An antibody approaching this site on the UDP binding domain-containing protein from Thiocapsa rosea faces a mixed surface. Acidic and basic side chains, which need polar partners, sit among aromatic rings and prolines, which are best covered by something greasy. Every structure and outcome here comes from computation, with nothing measured.

The target: MLNNSIGVCNSRVLVLGFAFKENCPDLRNTRVIDIIQALREYNIAVDCYDPWIDRTEAKQEYGLDCLPEAPAPGSYDAVILAVAHRDFIAMGATGIRNWAKPTSILYDVKSVLPVGSVDGRL

The starting antibody Fv: VH: EVQLQQSGAELVKPGASVKLSCTASGFTFTNFYIHWVKQRPEQGLEWIGRINMYRGTIKYDPKFQGKATITADTSSNTAYLQLSSLTSEDTAVYYCARPGEDVYWGQGTTLTVSS VL: DIVLTQSQKFMSTSVGDRVSVTCKASQNVSYFVAWYQQKPGQSPKALIYSARARESGVPDRFTGSGSGTDFTLTISNVQSEDLAEYFCQQYNRLPFTFGGGTKLEIK

Folding the sequences together gives this model.
Amino acid sequence: MLNNSIGVCNSRVLVLGFAFKENCPDLRNTRVIDIIQALREYNIAVDCYDPWIDRTEAKQEYGLDCLPEAPAPGSYDAVILAVAHRDFIAMGATGIRNWAKPTSILYDVKSVLPVGSVDGRL
Amino acid sequence: EVQLQQSGAELVKPGASVKLSCTASGFTFTNFYIHWVKQRPEQGLEWIGRINMYRGTIKYDPKFQGKATITADTSSNTAYLQLSSLTSEDTAVYYCARPGEDVYWGQGTTLTVSS
Amino acid sequence: DIVLTQSQKFMSTSVGDRVSVTCKASQNVSYFVAWYQQKPGQSPKALIYSARARESGVPDRFTGSGSGTDFTLTISNVQSEDLAEYFCQQYNRLPFTFGGGTKLEIK
């Protein structure tokens, strides 16, 4: 119990995508907020990056401060691909892992990356 | 077929205002941005700003705040670029563009500001 | 603002050659660079997104590479119809910005 609390509290997770669907800025009825809230209930530090969305709308509608630009390389313990924007698909698992530490977890919620390239999927 | 049809060429005097239009056709209404881009031969391409066609929210390059006003009419699927207090520096070709799964550009509108 | 520099304003080549157009960003833009082709008298046409992915319908001879600050558009087996000006654009951070352009001439 103590070991789980320590490990969880030190984790940094990047969520890729906040839009309702890929390749558009529409935030109406996004389920990604549920993923973020679930992670935060475990005291996980969560950043969200979506190059398509309006950050002002995300803040106003969901109270979420999304990153204004791509994060620095090697910053995260885990990355979750929540919305399959064409930019993320084009980067592939290799490009996405550049945002994460060398010993990191890549979780592909949309199952759009090659099976052998990710650590989990839905 | 997706098309962005822009309004025709304009010849206007310094100090006046002009309103350029960009009408989208050939796609199901969805939440897209329309971008405006200025092109001059010596200065190349400059991003002016974008409008979310559903929400009406707008972002500008700070260089164009006060010069440019972007609006939209969702009932006619049309975005507008208004340029005020025109000078010779506003002489350019103005493009609209819609990013998405594919990227579409309008044909451009030539604006000439001459006394 | 993020400045994109295309150091060569003009390049000259021959049909069948391989040419590379470079673009340097003043700060890290990750992979969020697009390349556009503009033929004389025409609107820009999107070629590359995410630094290296071809837009639909773009021939395989157009390839993009790079990340961070240094980006390259390579045209292999240059064709006469590749006579155009080529622009990079970053879309990592507002305001979006373009490179100054590189005009490709075909001998």

Antibody residues are marked HC (heavy chain) or LC (light chain) and numbered sequentially along each chain; unmarked residues are the target's. Each variant is compared with the parent sequence, the best design so far.

## Two mutations in CDR-H1

Do HC Thr30Asn and HC Tyr33Leu make the predicted complex less stable? No, it becomes more stable.

HC Leu33 still rests against Pro25, though it cannot make the tyrosine's hydrogen bonds to the backbone of Trp52 and Asp54. HC Asn52 now bonds to Asp54, which may compensate, while HC Asn30 only grazes Arg28. Neither mutation can take sole credit, and both carry forward.

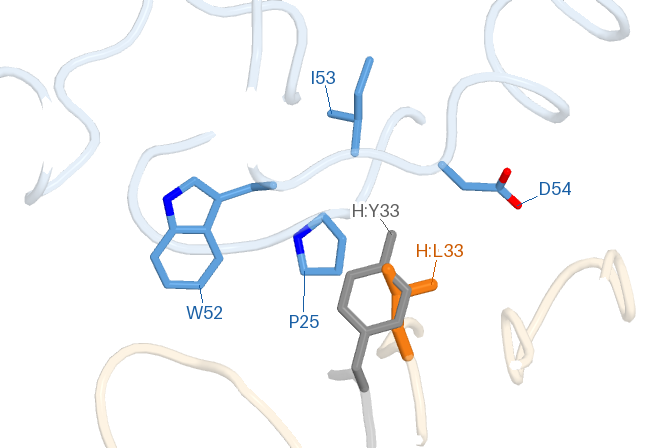
HC Tyr33Leu beside Pro25, Trp52 and Asp54, with the old side chain gray, the new one orange and target residues blue. Only one of the repeated predictions is pictured each time, with dashes for its possible hydrogen bonds; some don't hold up in repeat predictions, and the text doesn't count them.

## An aromatic on each chain

True or false: HC Phe29Tyr with LC Ser30Phe should outperform the parent sequence. False, it is predicted to underperform.

Both rings find partners. HC Tyr29 reaches Lys21, Cys24 and Asp26, and LC Phe30 covers Ala70, Pro73 and Trp99, a patch the serine hardly reached. But in CDR-H2, HC Asn52 loses its hydrogen bonds to Asp54 and Glu57, which may outweigh those gains.

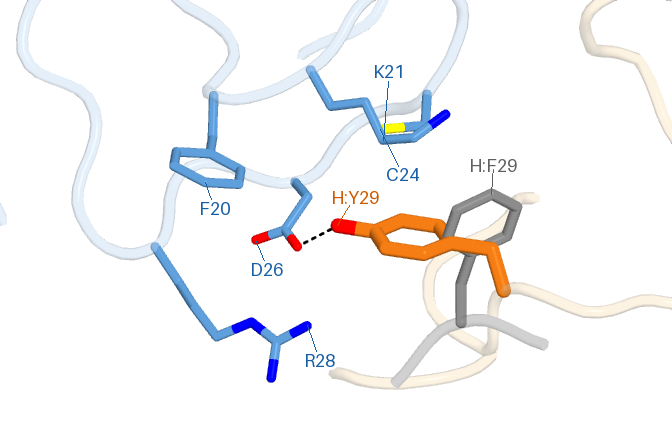
HC Phe29Tyr with Lys21, Cys24 and Asp26.

## Adding a lysine

Is a variant with HC Phe29Tyr, HC Tyr54Lys and LC Ser30Phe a better binder? No, it is modelled as a poorer one.

The same HC Asn52 bonds disappear, and LC Phe30 meets only Trp99. In CDR-H2, a tyrosine that lay against Arg28 becomes a lysine, bringing two positive charges together.

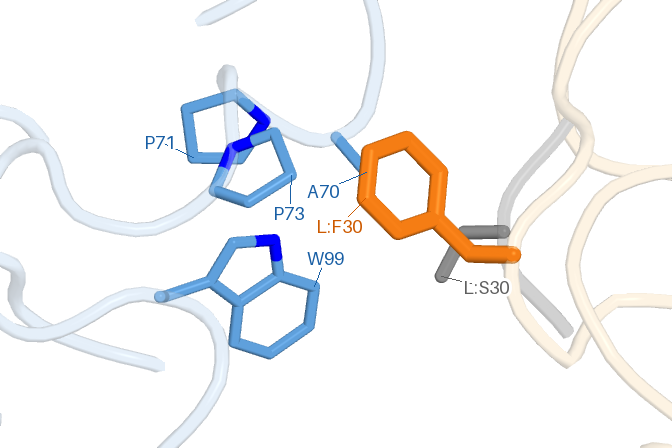
LC Ser30Phe with Ala70, Pro73 and Trp99.

## The lysine and the phenylalanine

Do HC Tyr54Lys and LC Ser30Phe make a better or a worse binder? A worse one, by prediction.

LC Phe30 covers its whole patch, but neighboring LC Phe32 loses Pro51. HC Lys54 again sits close to Arg28, so repulsion may contribute in this pose.

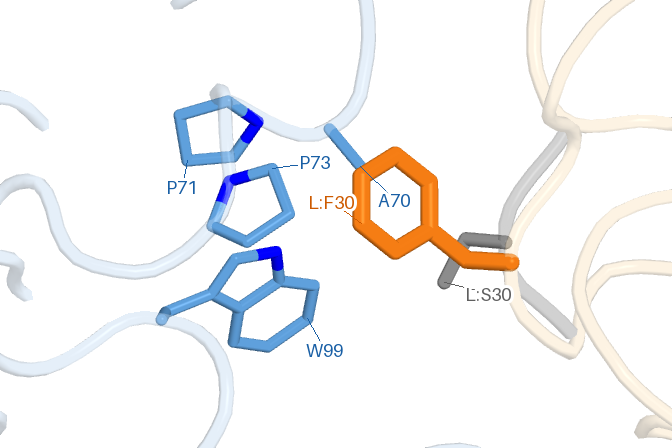
LC Ser30Phe near Ala70, Pro71, Pro73 and Trp99.

## Around Arg86 and Met91

How do HC Glu101Thr, LC Tyr31Ala and LC Tyr49Phe affect predicted binding? Very negatively, most likely.

In CDR-H3, HC Thr101 keeps the main-chain hydrogen bond to Arg86, and framework residue LC Phe49 still leans on that arginine. However, LC Ala31 is too short to cover Met91 as the tyrosine did, and HC Asn52 loses its bonds. The cost could lie in several places.

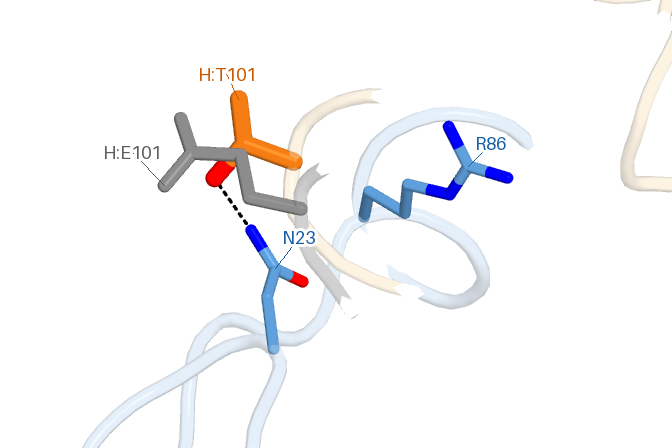
HC Glu101Thr with Asn23 and Arg86.

## Three smaller side chains

Compared with the parent sequence, do HC Phe29Val, HC Glu101Asp and LC Phe32Val improve binding? No, predicted binding declines sharply.

LC Phe32 in CDR-L1 touched Tyr49, Pro51, Ala70, Asp87 and Trp99; valine only brushes Tyr49 and Ala70, and the antibody shifts. That lost ring is the likeliest cause, since HC Asp101 retains the main-chain bond to Arg86 and HC position 29 has no steady contact before or after.

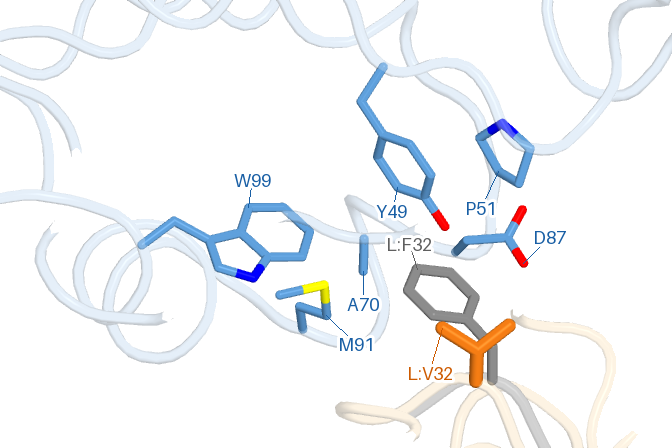
LC Phe32Val among Tyr49, Pro51, Ala70 and Trp99.

## Both CDR3 loops

Do HC Gly100Phe and LC Asn92Met destabilize the modelled complex? Yes, severely.

No reliable binding arrangement emerges, so only the old contacts offer clues. HC Gly100 lay near Asn23, Trp52 and Arg86, where a ring may not fit. Methionine also lacks the amide with which LC Asn92 can bond to the Ala70 backbone.

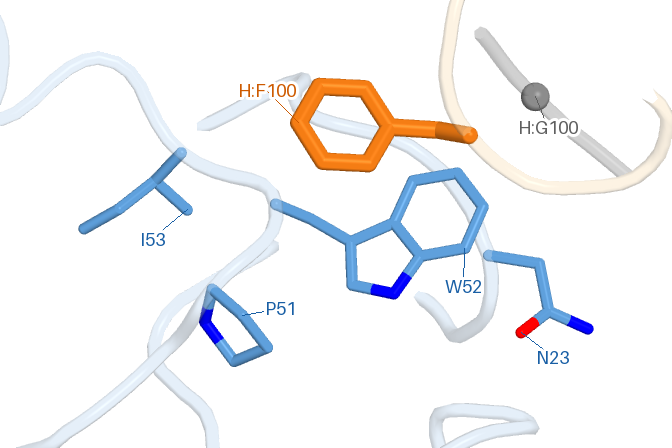
HC Gly100Phe laid onto the parent's pose, with Asn23, Pro51, Trp52 and Ile53.

## A glycine and a glutamate

True or false: LC Ser30Gly with LC Tyr91Glu should beat the parent sequence. False, it is predicted to fall far short.

The variant has no trustworthy pose. LC Ser30 made only light contact, but LC Tyr91 in CDR-L3 lay against Asp87 and hydrogen-bonded to it. Glutamate would plausibly turn that partnership into repulsion.

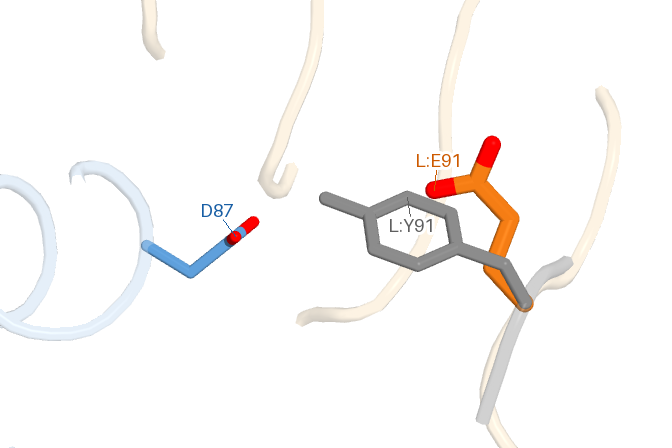
LC Tyr91Glu laid onto the parent's pose, beside Asp87.

## Two polar substitutions

Is the variant with HC Phe32Tyr and LC Ser50Asn the better binder? No, it is expected to be much poorer.

Again the model cannot place the antibody with confidence. HC Phe32 only skimmed Pro25, while LC Ser50 in CDR-L2 nestled against Asp87. Those contacts do not explain so large a drop from such modest changes.

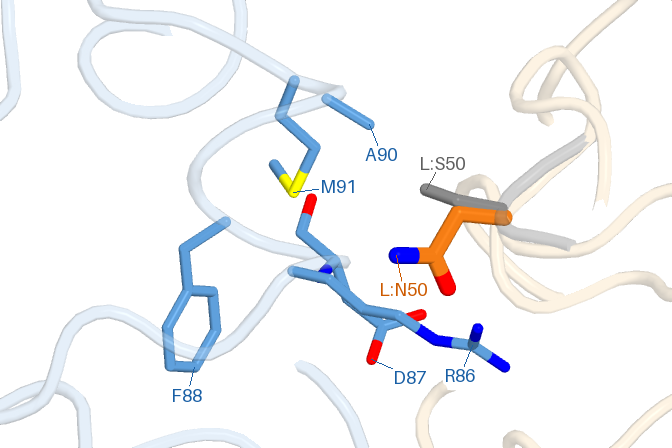
LC Ser50Asn laid onto the parent's pose, with Arg86, Asp87 and Met91.

## Across the heavy-chain loops

Do HC Phe29Tyr, HC Tyr54Lys and HC Pro99Met give a better or a worse binder? A better one, the prediction says.

HC Met99 settles against Trp52, which proline scarcely reached, and a flexible, nonpolar side chain suits that indole ring. Nearby, HC Gly100 gains a main-chain bond to Arg86 and HC Glu101 meets His85, although HC Leu33 leaves Pro25. HC Tyr29 now touches Asn23, and HC Lys54 has no steady contact, even with Arg28.

The tyrosine and lysine both appeared in losing variants, so their effects may depend on context. The methionine is a plausible driver, but no variant isolates it. All three join the parent sequence.

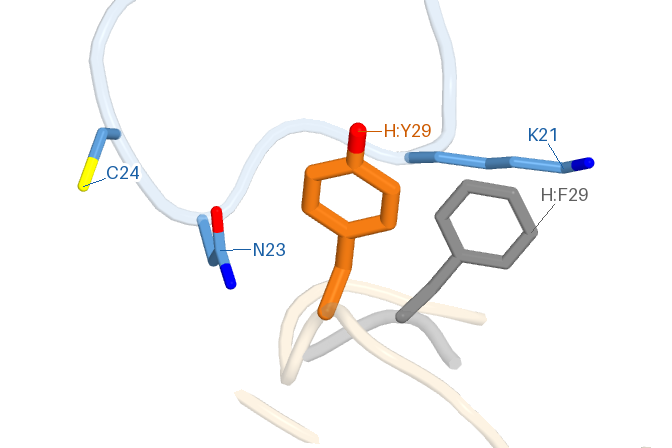
HC Phe29Tyr with Lys21, Asn23 and Cys24.

## Rings in CDR-H2 and CDR-L1

What is the predicted impact of HC Thr57Tyr and LC Ser30Phe? Positive, most likely.

HC Thr57 reached Asp54 and Thr56. Tyrosine stretches along the adjoining helix to Glu57 and Gln60 as well, and hydrogen-bonds to Glu61. LC Phe30 covers Ala70, Pro73 and Trp99, and LC Gln27 gains a bond to Glu69. Since earlier variants with this phenylalanine lost, its own contribution is uncertain. Both mutations are kept.

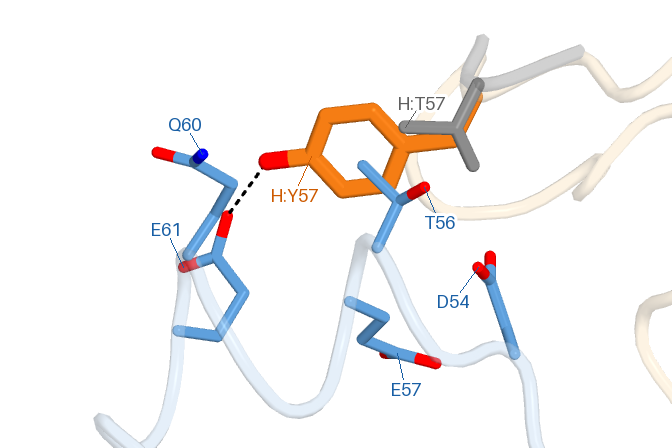
HC Thr57Tyr along Asp54, Thr56, Glu57, Gln60 and Glu61.

## Two positive charges

Does binding improve with HC Asn30Arg and HC Tyr57Lys? No, it is computed to decline steeply.

Lysine might seem a natural match for an acidic helix, yet HC Lys57 manages only a hydrogen bond to Gln60, giving up the ring's broad contact. HC Arg30 touches Lys21, as the asparagine did. The pattern suggests that covering this helix matters more than adding opposite charge.

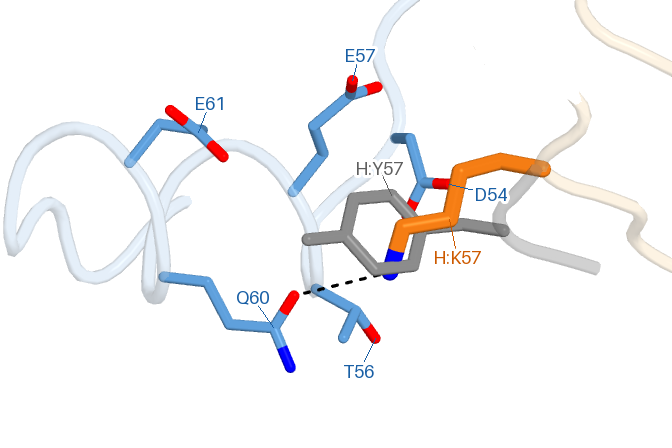
HC Tyr57Lys with Asp54, Glu57, Gln60 and Glu61.

## Proline, leucine and methionine

Do HC Arg50Pro, LC Phe30Leu and LC Leu94Met make the predicted association less stable? Yes, they do.

Proline removes HC Arg50's salt bridge to Asp54 and its hydrogen bond to the Ile53 backbone. LC Leu30 keeps Ala70 and Trp99 but misses Pro73. Either loss could matter, while LC position 94 stays marginal.

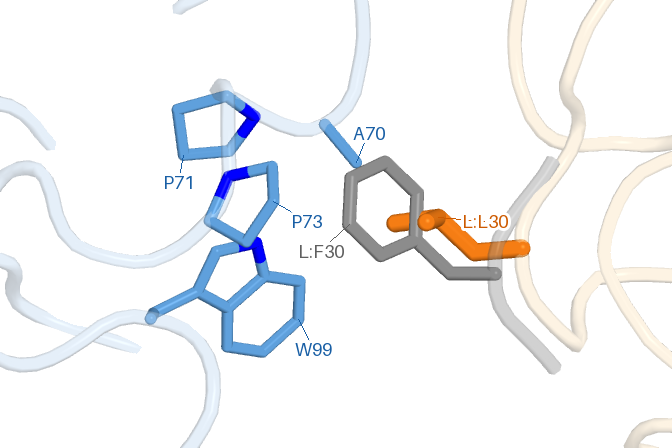
LC Phe30Leu with Ala70, Pro73 and Trp99.

## Two mutations in CDR-L2

True or false: LC Ser50Tyr with LC Glu55Asp should outdo the parent sequence. False, it is predicted to do worse.

LC Asp55 preserves the salt bridge to Arg86. LC Tyr50 reaches Ala90 and Met91 but gives up the serine's contact with Asp87, including a bond to its backbone. The HC Arg50 salt bridge also breaks, suggesting the disturbance spreads.

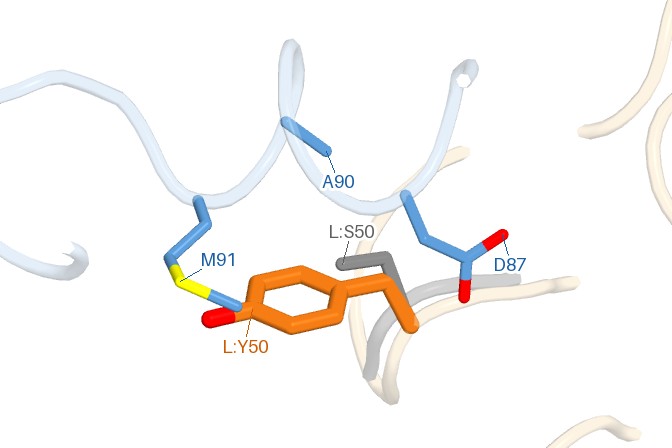
LC Ser50Tyr with Asp87, Ala90 and Met91.

## Two branched side chains

Do HC Gly100Thr and LC Phe32Ile yield a better binder? No, a far poorer one in the model.

HC Thr100 loses the glycine's main-chain bond to Arg86. LC Ile32 holds Tyr49 but lets go of Pro51, Met91 and Trp99. The antibody shifts, pulling HC Met99 off Trp52. Both positions also changed in earlier heavy losses, though never alone.

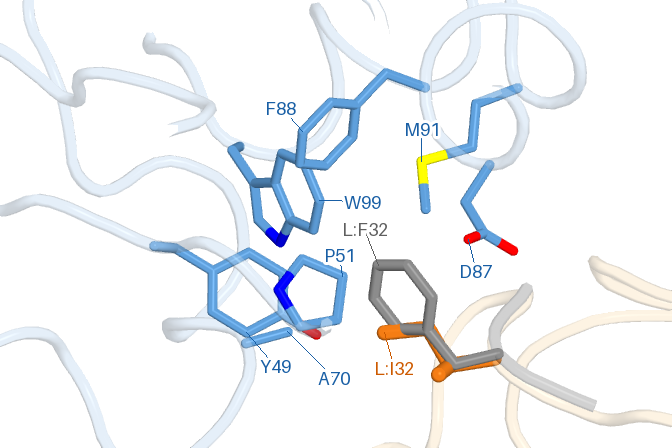
LC Phe32Ile among Tyr49, Pro51, Met91 and Trp99.

## What this target wants

The best design combines HC Phe29Tyr, Thr30Asn, Tyr33Leu, Tyr54Lys, Thr57Tyr and Pro99Met with LC Ser30Phe. It is confidently modelled and predicted to bind far better than the starting antibody.

Its sequence: VH: EVQLQQSGAELVKPGASVKLSCTASGFTYNNFLIHWVKQRPEQGLEWIGRINMKRGYIKYDPKFQGKATITADTSSNTAYLQLSSLTSEDTAVYYCARMGEDVYWGQGTTLTVSS VL: DIVLTQSQKFMSTSVGDRVSVTCKASQNVFYFVAWYQQKPGQSPKALIYSARARESGVPDRFTGSGSGTDFTLTISNVQSEDLAEYFCQQYNRLPFTFGGGTKLEIK

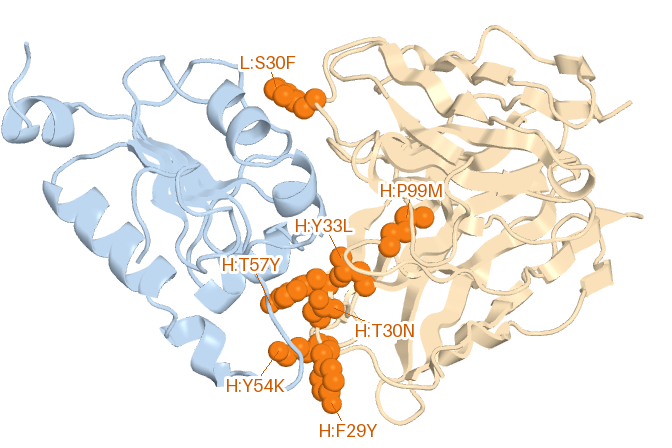
The final complex, with the target pale blue, the antibody pale orange and the changed side chains as orange spheres.

The predictions favor broad, snug coverage: phenylalanine at LC 32, and more tentatively LC 30, around Trp99; tyrosine at LC 31 against Met91; methionine at HC 99 on Trp52; and tyrosine at HC 57 along the acidic helix.

They also favor keeping the polar partners. HC Arg50, HC Asn52 and HC Arg55 engage Asp54, Glu57 and Glu61. LC Ser50 and LC Tyr91 hold Asp87, and LC Asn92 bonds to the Ala70 backbone. Arg86 is met by acidic LC Glu55 and the main chain of HC Gly100 and HC Glu101.

With the caveat that mutations always came in groups, the predictions argue against shrinking LC Phe32, enlarging HC Gly100 or LC Ser50, placing an acid beside Asp87, or trading HC Tyr57's ring for a charge.